# A nanobody against an actinomycete transcriptional regulator

A tryptophan on one of the target's helices marks this binding site, offering both a broad ring to lean on and an NH group for hydrogen bonding. The target is a transcriptional regulator from Actinomycetes, possibly a single domain of it, and the binder is a nanobody.

Target sequence: MDATRISELLFGRACRLPIALWILGSQKDRFYQSEPPESLAARTAIRQELERLAEVGLVYKETPDHENRVYYVRTTSPLWEVIRVAAEVIEQLDR

Starting nanobody: QVQLVESGGGLVQPGGSLRLSCAASGITFRISSAGWYRQAPGKQRELVARSYILGIIEYADSVKGRFTISRDNDKSTVYLQMNSLKPEDTAVYYCNIVAMPSGGGGTDSSWGQGTQVTVSS

Predicted structure:
């Protein structure tokens, strides 16, 4: 069972776990809204999911005054532990 | 203490192939994100490919269809199979591993020392 299907069944959104794991596993904490690959989800779904992750405090949105581009920054919210533990448990189940 | 050992670089002709390896120790590799980056002289380091946990994979547009990232969790190793190599692929290739720290801390990543790939006619 792939990450998209598990995300849909466990969290109610097919793109939630793939996008969250992409953020958590990224080499850097900050990324443009356009940066998550389309292999994770459609552009509109990615944008909507980033807004939801911001609402719960997993990321925050930045729009610098000198740019027309939107950034997101991964926070230190303890809710990231939910994502980390989910990924760890799912990895063990797929042995 | 994370240790990364890169290997597999070298000199090849255009159209040739190379396979890069990065063996990791001192981390729980199975739940780590692992990727390859490259830097040509005078250019910024750029993502080539990254393997996230749960089978999520990302490629740079310039290498899609030619390069394949893979991992062997039992050997704590990430690989980059590079086919149809072009002179533009000439760079130092770096392995990067992101450990998943508990508690939502900042990015905790480690870099290899790099391996030279030269594609020359």
């Amino acid at each position: 069972m792939d990450a998209t299907r598990i995300s849909e069944l466990l969290f109610g959104r097919a793109c939630r776990l793939p996008i969250a794991l992409w953020i958590l596993g990224s080499q850097k904490d900050r990324f443009y809204q356009s940066e998550p690959p389309e292999s994770l989800a459609a552009r509109t779904a990615i944008r909507q999911e980033l807004e939801r992750l911001a609402e719960v405090g997993l990321v925050y949105k930045e729009t610098p005054d000198h740019e027309n581009r939107v950034y997101y920054v991964r926070t230190t919210s303890p809710l990231w532990e939910v994502i980390r533990v989910a990924a760890e448990v799912i990895e063990q189940l797929d042995r | 203490q994370v240790q990364l050992v890169e290997s597999g670089g070298g000199l090849v002709q255009p159209g040739g192939s190379l396979r890069l390896s990065c063996a990791a120790s001192g981390i729980t590799f199975r739940i780590s994100s692992a990727g390859w980056y490259r830097q040509a002289p005078g250019k910024q380091r750029e993502l080539v490919a990254r393997s996230y946990i749960l089978g999520i994979i990302e490629y740079a547009d310039s290498v899609k269809g030619r390069f394949t990232i893979s991992r062997d969790n039992d050997k704590s190793t990430v690989y980059l199979q590079m086919n149809s190599l072009k002179p533009e692929d000439t760079a130092v290739y770096y392995c990067n591993i992101v450990a998943m720290p508990s508690g939502g801390g900042g990015t905790d990543s480690s870099w290899g020392q790099g391996t030279q790939v030269t594609v020359s006619s």

Every structure and binding effect here is predicted by computer, not measured in a laboratory. Numbering is sequential along each chain rather than following an antibody scheme. Mutations are always in the binder, and the residues they contact are always the target's. Each design is built on the running best and compared with it.

## CDR3 and the loops beside it

In the binder's CDR3, Gly103 makes a backbone hydrogen bond to the target's Glu81, while Pro101 and Gly104 only graze the surface. Should Pro101→Glu, Gly103→Ala and Gly104→Ser be avoided?

No, together they boost predicted binding, and this design becomes the running best. Ala103 keeps the Glu81 bond, adds one to Arg74 and nestles against Leu24, Trp80 and Arg84. Glu101 and Ser104 make only light contact. The new methyl group may fill a small hollow, though none of the mutations is tested alone.

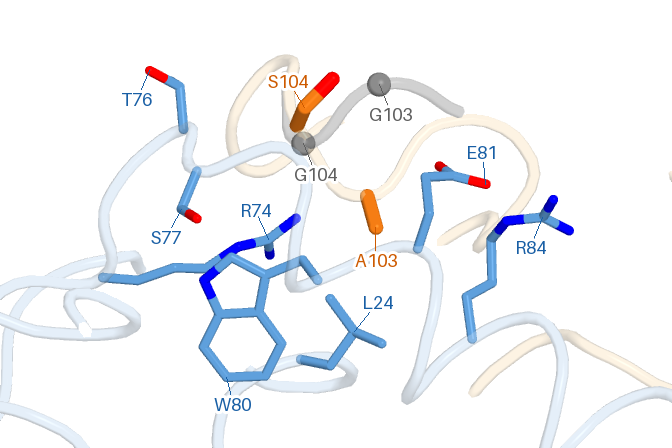
Gly103→Ala and Gly104→Ser near Leu24, Arg74, Trp80, Glu81 and Arg84, with old side chains in gray, new ones in orange and target residues in blue. These views use one predicted model apiece and draw its polar contacts as dashes; only those that persist from model to model count as bonds in the text.

Arg50 in CDR2 hydrogen-bonds to the backbone of the target's Gly25. If we swap in Arg50→Ile, does the binder hold on any differently?

Yes, its predicted hold is far weaker, and no reliable binding arrangement emerges. Isoleucine is shorter and cannot donate a side-chain hydrogen bond, which probably leaves Gly25 without an important partner.

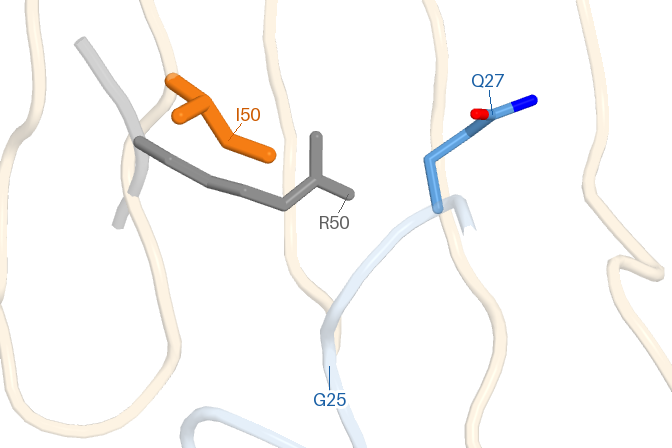
Arg50→Ile beside the target's Gly25 and Gln27.

Arg30 in CDR1 just brushes the target's Glu91, and Gly106 in CDR3 skims Asp29, Arg74 and Thr76. Could Arg30→Trp with Gly106→Pro raise affinity?

Yes, predicted binding improves, and both carry forward. Trp30 lies across Glu88, Glu91 and Gln92, while Pro106 hardly meets the target. The ring may cover the helix more fully and the proline may stiffen the loop, but their shares cannot be separated.

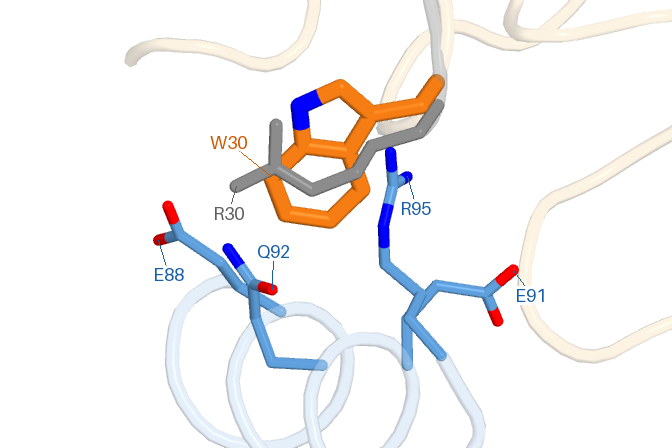
Arg30→Trp with the target's Glu88, Glu91, Gln92 and Arg95.

## Around Trp22 and Gly25

Tyr52 in CDR2 hydrogen-bonds to the target's Trp22 and rests on Trp22 and Gly25. Met100 in CDR3 touches Leu24 and bonds through its backbone to Arg84. Is there any binding benefit from Tyr52→Met with Met100→Trp?

None; the pair is a predicted liability. Met52 keeps the packing but loses the hydrogen bond. Trp100 reaches Leu21, Arg84, Ala87 and Glu88, even bonding to Glu88, but gives up Leu24 and the Arg84 bond. The new contacts apparently do not repay the losses.

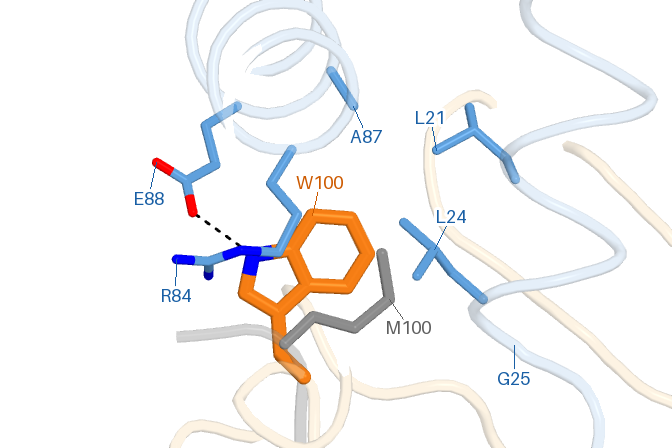
Met100→Trp among the target's Leu21, Leu24, Arg84, Ala87 and Glu88.

Ser33 in CDR1 sits against the target's Gly25 and hydrogen-bonds to its backbone, while Glu101 makes a backbone bond to Arg84. True or false: Ser33→Ala with Glu101→Lys would cost the binder some binding.

True, and the predicted loss is large. Ala33 still touches Gly25 but has no hydroxyl to bond with. Lys101 loses the Arg84 bond and brings a positive charge near that arginine. Either change could be responsible.

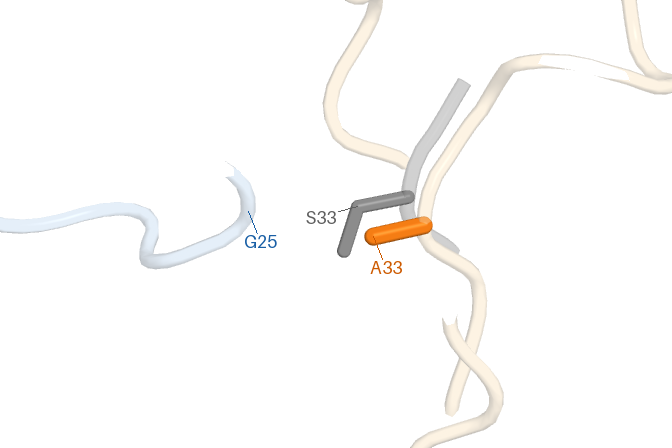
Ser33→Ala next to the target's Gly25.

Glu58 in CDR2 hydrogen-bonds to the target's Trp22 and contacts both Trp22 and Pro37. Which better describes Glu58→Arg: a stronger binder than the running best, or a weaker one?

A far weaker one in the prediction, with no dependable pose. Glutamate can accept a hydrogen bond from the tryptophan's NH, whereas arginine is a donor and bulkier, which likely spoils the fit.

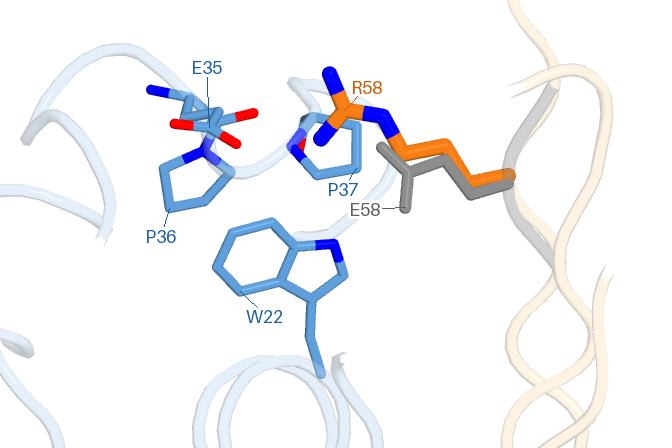
Glu58→Arg overlaid on the earlier pose, near the target's Trp22, Glu35 and Pro37.

## The patch between Leu21 and Ala87

Leu54 in CDR2 sits among the target's Ala3, Leu21, Ala87, Ile90 and Glu91, with a backbone hydrogen bond to Glu91. Should Leu54→Tyr be avoided?

Yes, predicted binding drops sharply. Tyr54 keeps Ala3, Leu21 and Ile90 but loses Ala87 and Glu91, and neighbouring Ile53 loses those two as well. This mostly hydrophobic pocket seems to suit leucine's shape better than a long, flat ring.

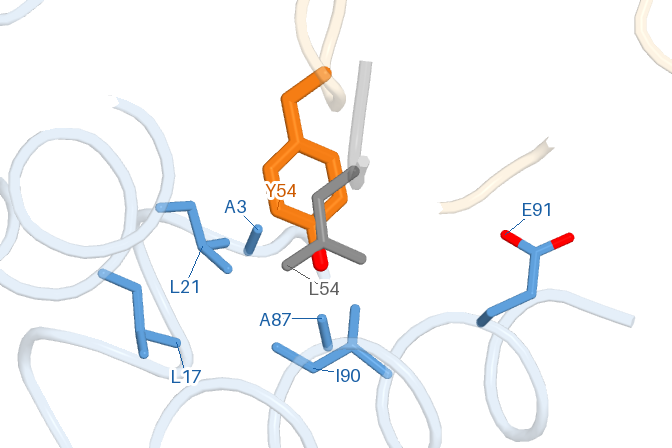
Leu54→Tyr with the target's Ala3, Leu21, Ala87, Ile90 and Glu91.

Ile53 touches the target's Leu21, Ala87 and Glu91, and Ser33 bonds to Gly25. With Ser33→Lys and Ile53→Phe swapped in, does the binder's grip change?

Yes, the modelled grip is much poorer, and the binder finds no convincing position. Both replacements are larger, so crowding is plausible at either spot.

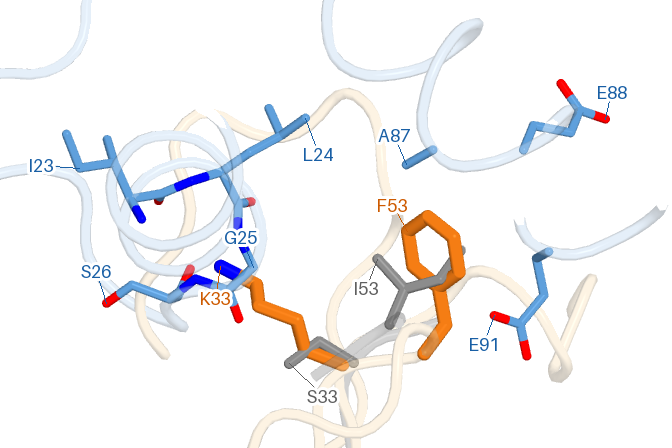
Ser33→Lys and Ile53→Phe overlaid on the earlier pose, near the target's Gly25, Ala87 and Glu91.

Could Ile53→Tyr alone, at that same contact with Leu21, Ala87 and Glu91, strengthen binding?

No, it is predicted to reduce binding. Tyr53 retains Leu21 and Ala87 but leaves Glu91. An aromatic ring may be an awkward shape for this space.

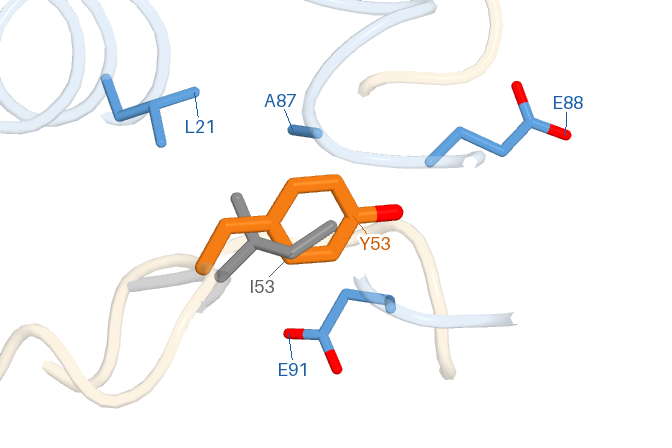
Ile53→Tyr beside the target's Leu21, Ala87 and Glu91.

Is there any benefit from Ile53→Leu, which offers those three target residues a side chain of equal size but different branching?

Yes, a predicted benefit, and this design becomes the running best. Leu53 touches only Ala87, while the binder's Met100 gains contact with Gly25. The contacts do not explain the improvement, though moving the branch away from the backbone might ease strain.

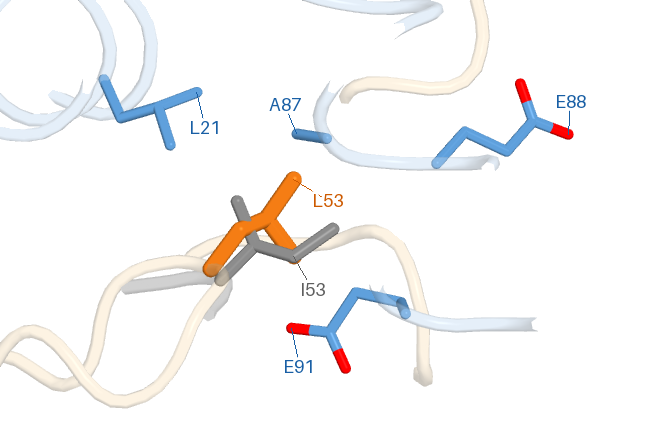
Ile53→Leu beside the target's Leu21, Ala87 and Glu91.

## The flanks of the interface

Glu58 lies against the target's Trp22 and Pro37 and hydrogen-bonds to Trp22. True or false: Glu58→Met would cost some binding.

True, predicted binding falls. Met58 touches both residues but makes no hydrogen bond. Together with the arginine result, this suggests that the position needs a good acceptor.

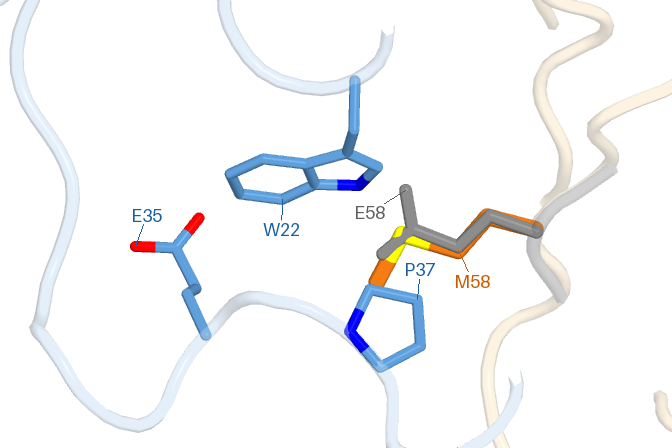
Glu58→Met with the target's Trp22, Glu35 and Pro37.

Ile31 in CDR1 touches the target's Glu88, Ile56 in CDR2 rests on Pro18 and Leu21, and Gly105 in CDR3 makes a backbone bond to Arg74. Is a design with Ile31→Leu, Ile56→Phe and Gly105→Asp stronger or weaker than the running best?

It is predicted to be weaker. Leu31 keeps Glu88, and Phe56 keeps Pro18 while trading Leu21 for Ala3, Thr4 and Leu40. Asp105 makes no lasting contact, and other CDR3 residues slip off Leu24 and Gly25. The loop may need glycine's flexibility, though any of the three could contribute.

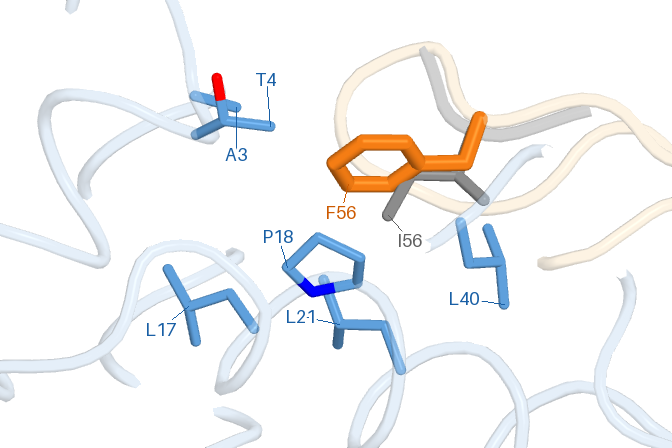
Ile56→Phe among the target's Ala3, Thr4, Pro18, Leu21 and Leu40.

Glu101 bonds through its backbone to the target's Arg84, and Pro106 grazes Arg74 and Thr76. Should Glu101→Pro with Pro106→Gly, restoring both starting residues, be avoided?

Yes, computed binding drops steeply. Neither residue holds a stable contact, the binder's Met100 loses its Arg84 bond, and Ala103 loses Leu24 and its Arg74 bond. These positions probably help shape the loop for their neighbours.

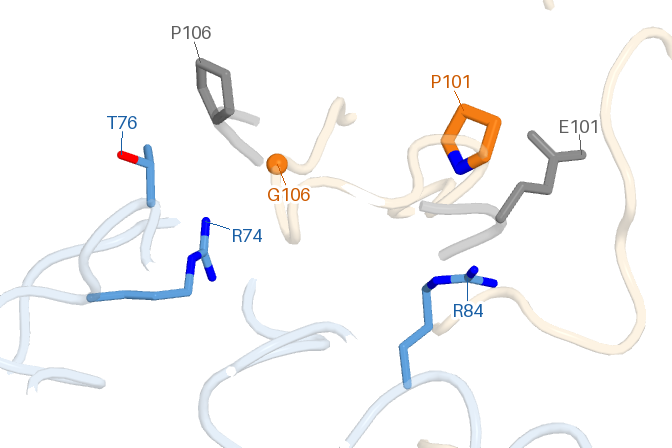
Glu101→Pro and Pro106→Gly near the target's Arg74, Thr76 and Arg84.

## CDR2 and its neighbouring loops

Leu53 touches the target's Ala87, Leu54 fills the pocket beside it, and Gly105 bonds to Arg74. If we swap in Leu53→Trp, Leu54→Val and Gly105→Ala, does the binder hold on differently?

Yes, it is predicted to hold far less well. Trp53 moves over to Leu21, Leu24 and Gly25, possibly displacing the binder's Val98 from Gly25 and Met100 from Leu24. Val54 keeps most pocket contacts, while Ala105 loses the Arg74 bond. The blame cannot be assigned to one mutation.

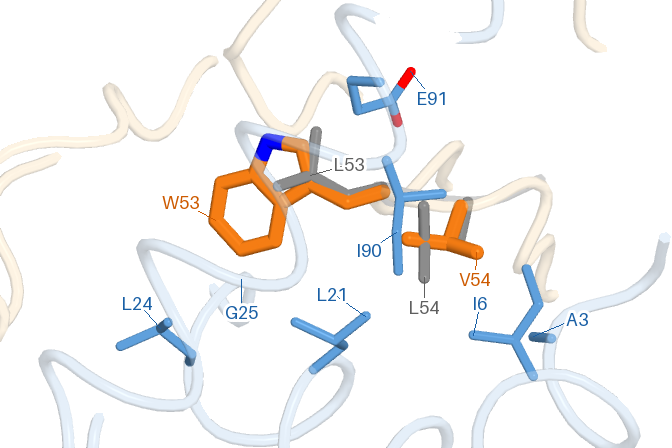
Leu53→Trp and Leu54→Val with the target's Ala3, Leu21, Leu24, Gly25 and Ile90.

Could Leu54→His, in the pocket lined by the target's Ala3, Leu21, Ala87, Ile90 and Glu91, boost affinity?

No, predicted affinity falls a long way. His54 hydrogen-bonds to Glu91 and the Ala87 backbone, but both it and the binder's Ile56 lose Leu21. Polar bonds seem a poor substitute for hydrophobic packing here.

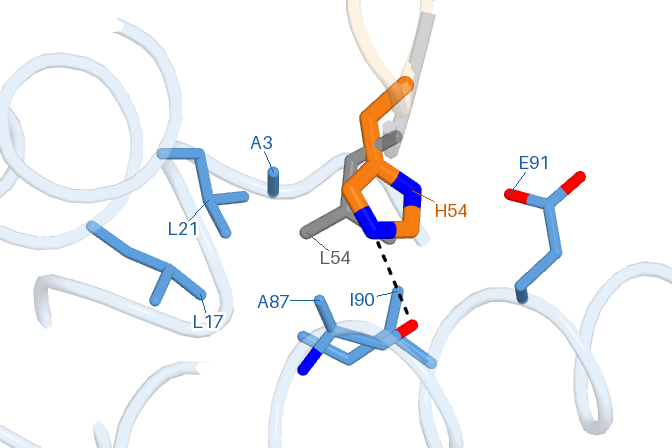
Leu54→His with the target's Ala3, Leu21, Ala87, Ile90 and Glu91.

Ser33 bonds to the target's Gly25, and Leu54 occupies the pocket by Leu21. Does any benefit come from Ser33→Asn with Leu54→Val?

None; the predicted penalty is large. Asn33 preserves the Gly25 bond and Val54 keeps most pocket contacts, yet CDR3 loses contacts with Leu24, Gly25 and Arg84. Asparagine may crowd its neighbours, or valine may underfill the pocket.

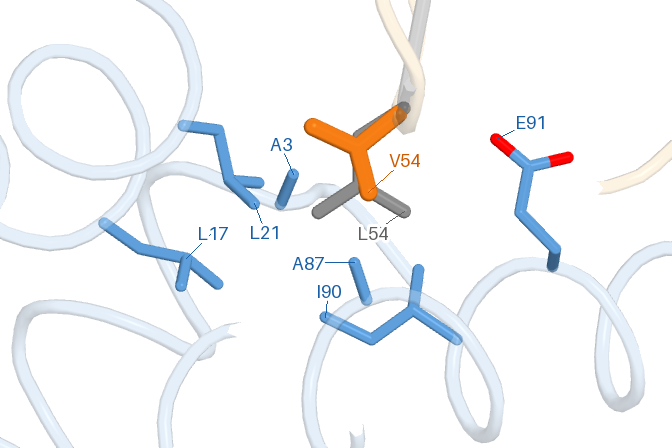
Leu54→Val with the target's Ala3, Leu21, Ala87, Ile90 and Glu91.

Tyr52 hydrogen-bonds to the target's Trp22, while the backbones of Glu101 and Gly105 bond to Arg84 and Arg74. True or false: Tyr52→Arg, Glu101→Met and Gly105→Pro would cost binding.

True, predicted binding is far worse, and no trustworthy complex forms. Losing the tyrosine ring and constraining CDR3 with another proline are both plausible causes.

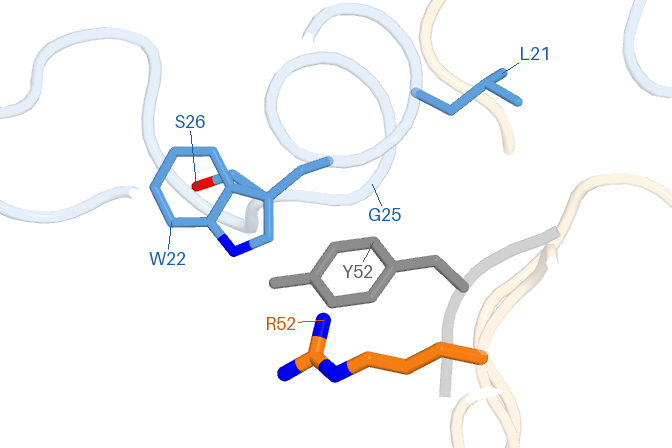
Tyr52→Arg near the target's Leu21, Trp22 and Gly25.

Ser33 bonds to the target's Gly25, Ile56 covers Pro18 and Leu21, and Gly105 bonds to Arg74. Do Ser33→Asp, Ile56→Asn and Gly105→Asn make a stronger binder or a weaker one?

A much weaker one is predicted, with its placement left uncertain. Aspartate is ill suited to bonding with a backbone carbonyl, and Asn56 would put a polar group on a hydrophobic surface, but no single cause is isolated.

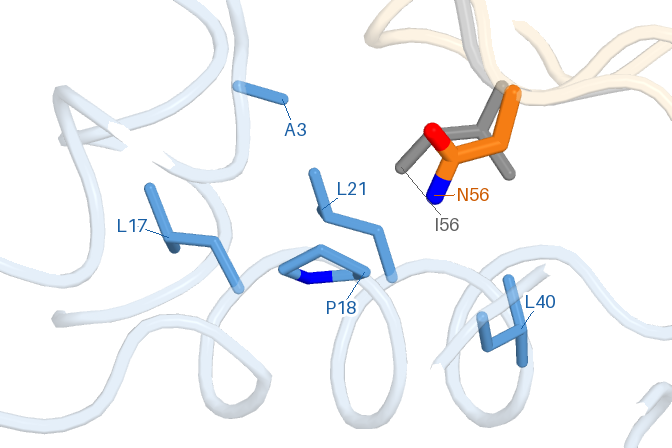
Ile56→Asn overlaid on the earlier pose, near the target's Pro18, Leu21 and Leu40.

Leu54 fills its pocket, Glu101 bonds to the target's Arg84, and Thr107 in CDR3 touches Gln27 and hydrogen-bonds to Asp29 and Arg74. Should Leu54→Gly, Glu101→Ser and Thr107→Pro be avoided?

Yes, predicted binding declines. Gly54 retains only the backbone bond to Glu91, Ser101 drifts from the target, and Pro107 lies against Gln27, Lys28 and Asp29 without hydrogen bonds. Those losses probably add up, though the contacts do not explain why the drop is smaller than with the other replacements of Leu54.

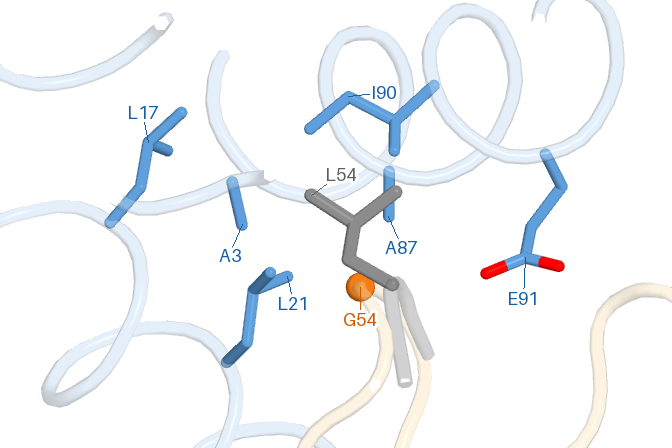
Leu54→Gly with the target's Ala3, Leu21, Ala87, Ile90 and Glu91.

## The whole interface

The best design overall carries Arg30→Trp, Ile53→Leu, Pro101→Glu, Gly103→Ala, Gly104→Ser and Gly106→Pro. It is predicted to bind far better than the starting nanobody, and its interface is modelled with confidence.

Its sequence: QVQLVESGGGLVQPGGSLRLSCAASGITFWISSAGWYRQAPGKQRELVARSYLLGIIEYADSVKGRFTISRDNDKSTVYLQMNSLKPEDTAVYYCNIVAMESASGPTDSSWGQGTQVTVSS

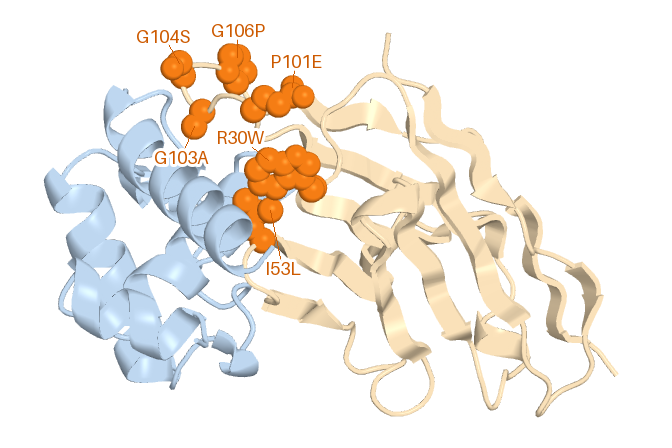
The final complex, with the target in pale blue, the binder in pale orange and side chains that differ from the start as orange spheres.

The predictions favor hydrogen-bonding partners around the target's Trp22 and Gly25. The binder's Arg50 and the small Ser33 serve the Gly25 backbone, while Tyr52 and the acceptor Glu58 serve Trp22. Along the hydrophobic patch of Pro18, Leu21, Ala87 and Ile90, they favor medium-sized aliphatic side chains: Leu53, Leu54 and Ile56.

The evidence elsewhere comes from combined mutations. It favors a broad ring at binder position 30 over the target's Glu88, Glu91 and Gln92. It also favors a CDR3 that bonds to Arg74, Glu81 and Arg84 largely through its backbone, with a small alanine at 103, glycine at 105, and Glu101 and Pro106 apparently supporting the loop's shape.

The predictions argue against rings at binder positions 53 and 54, against removing the hydrogen-bonding groups at 50 and 58, and against trading a snug hydrophobic fit for extra polar bonds.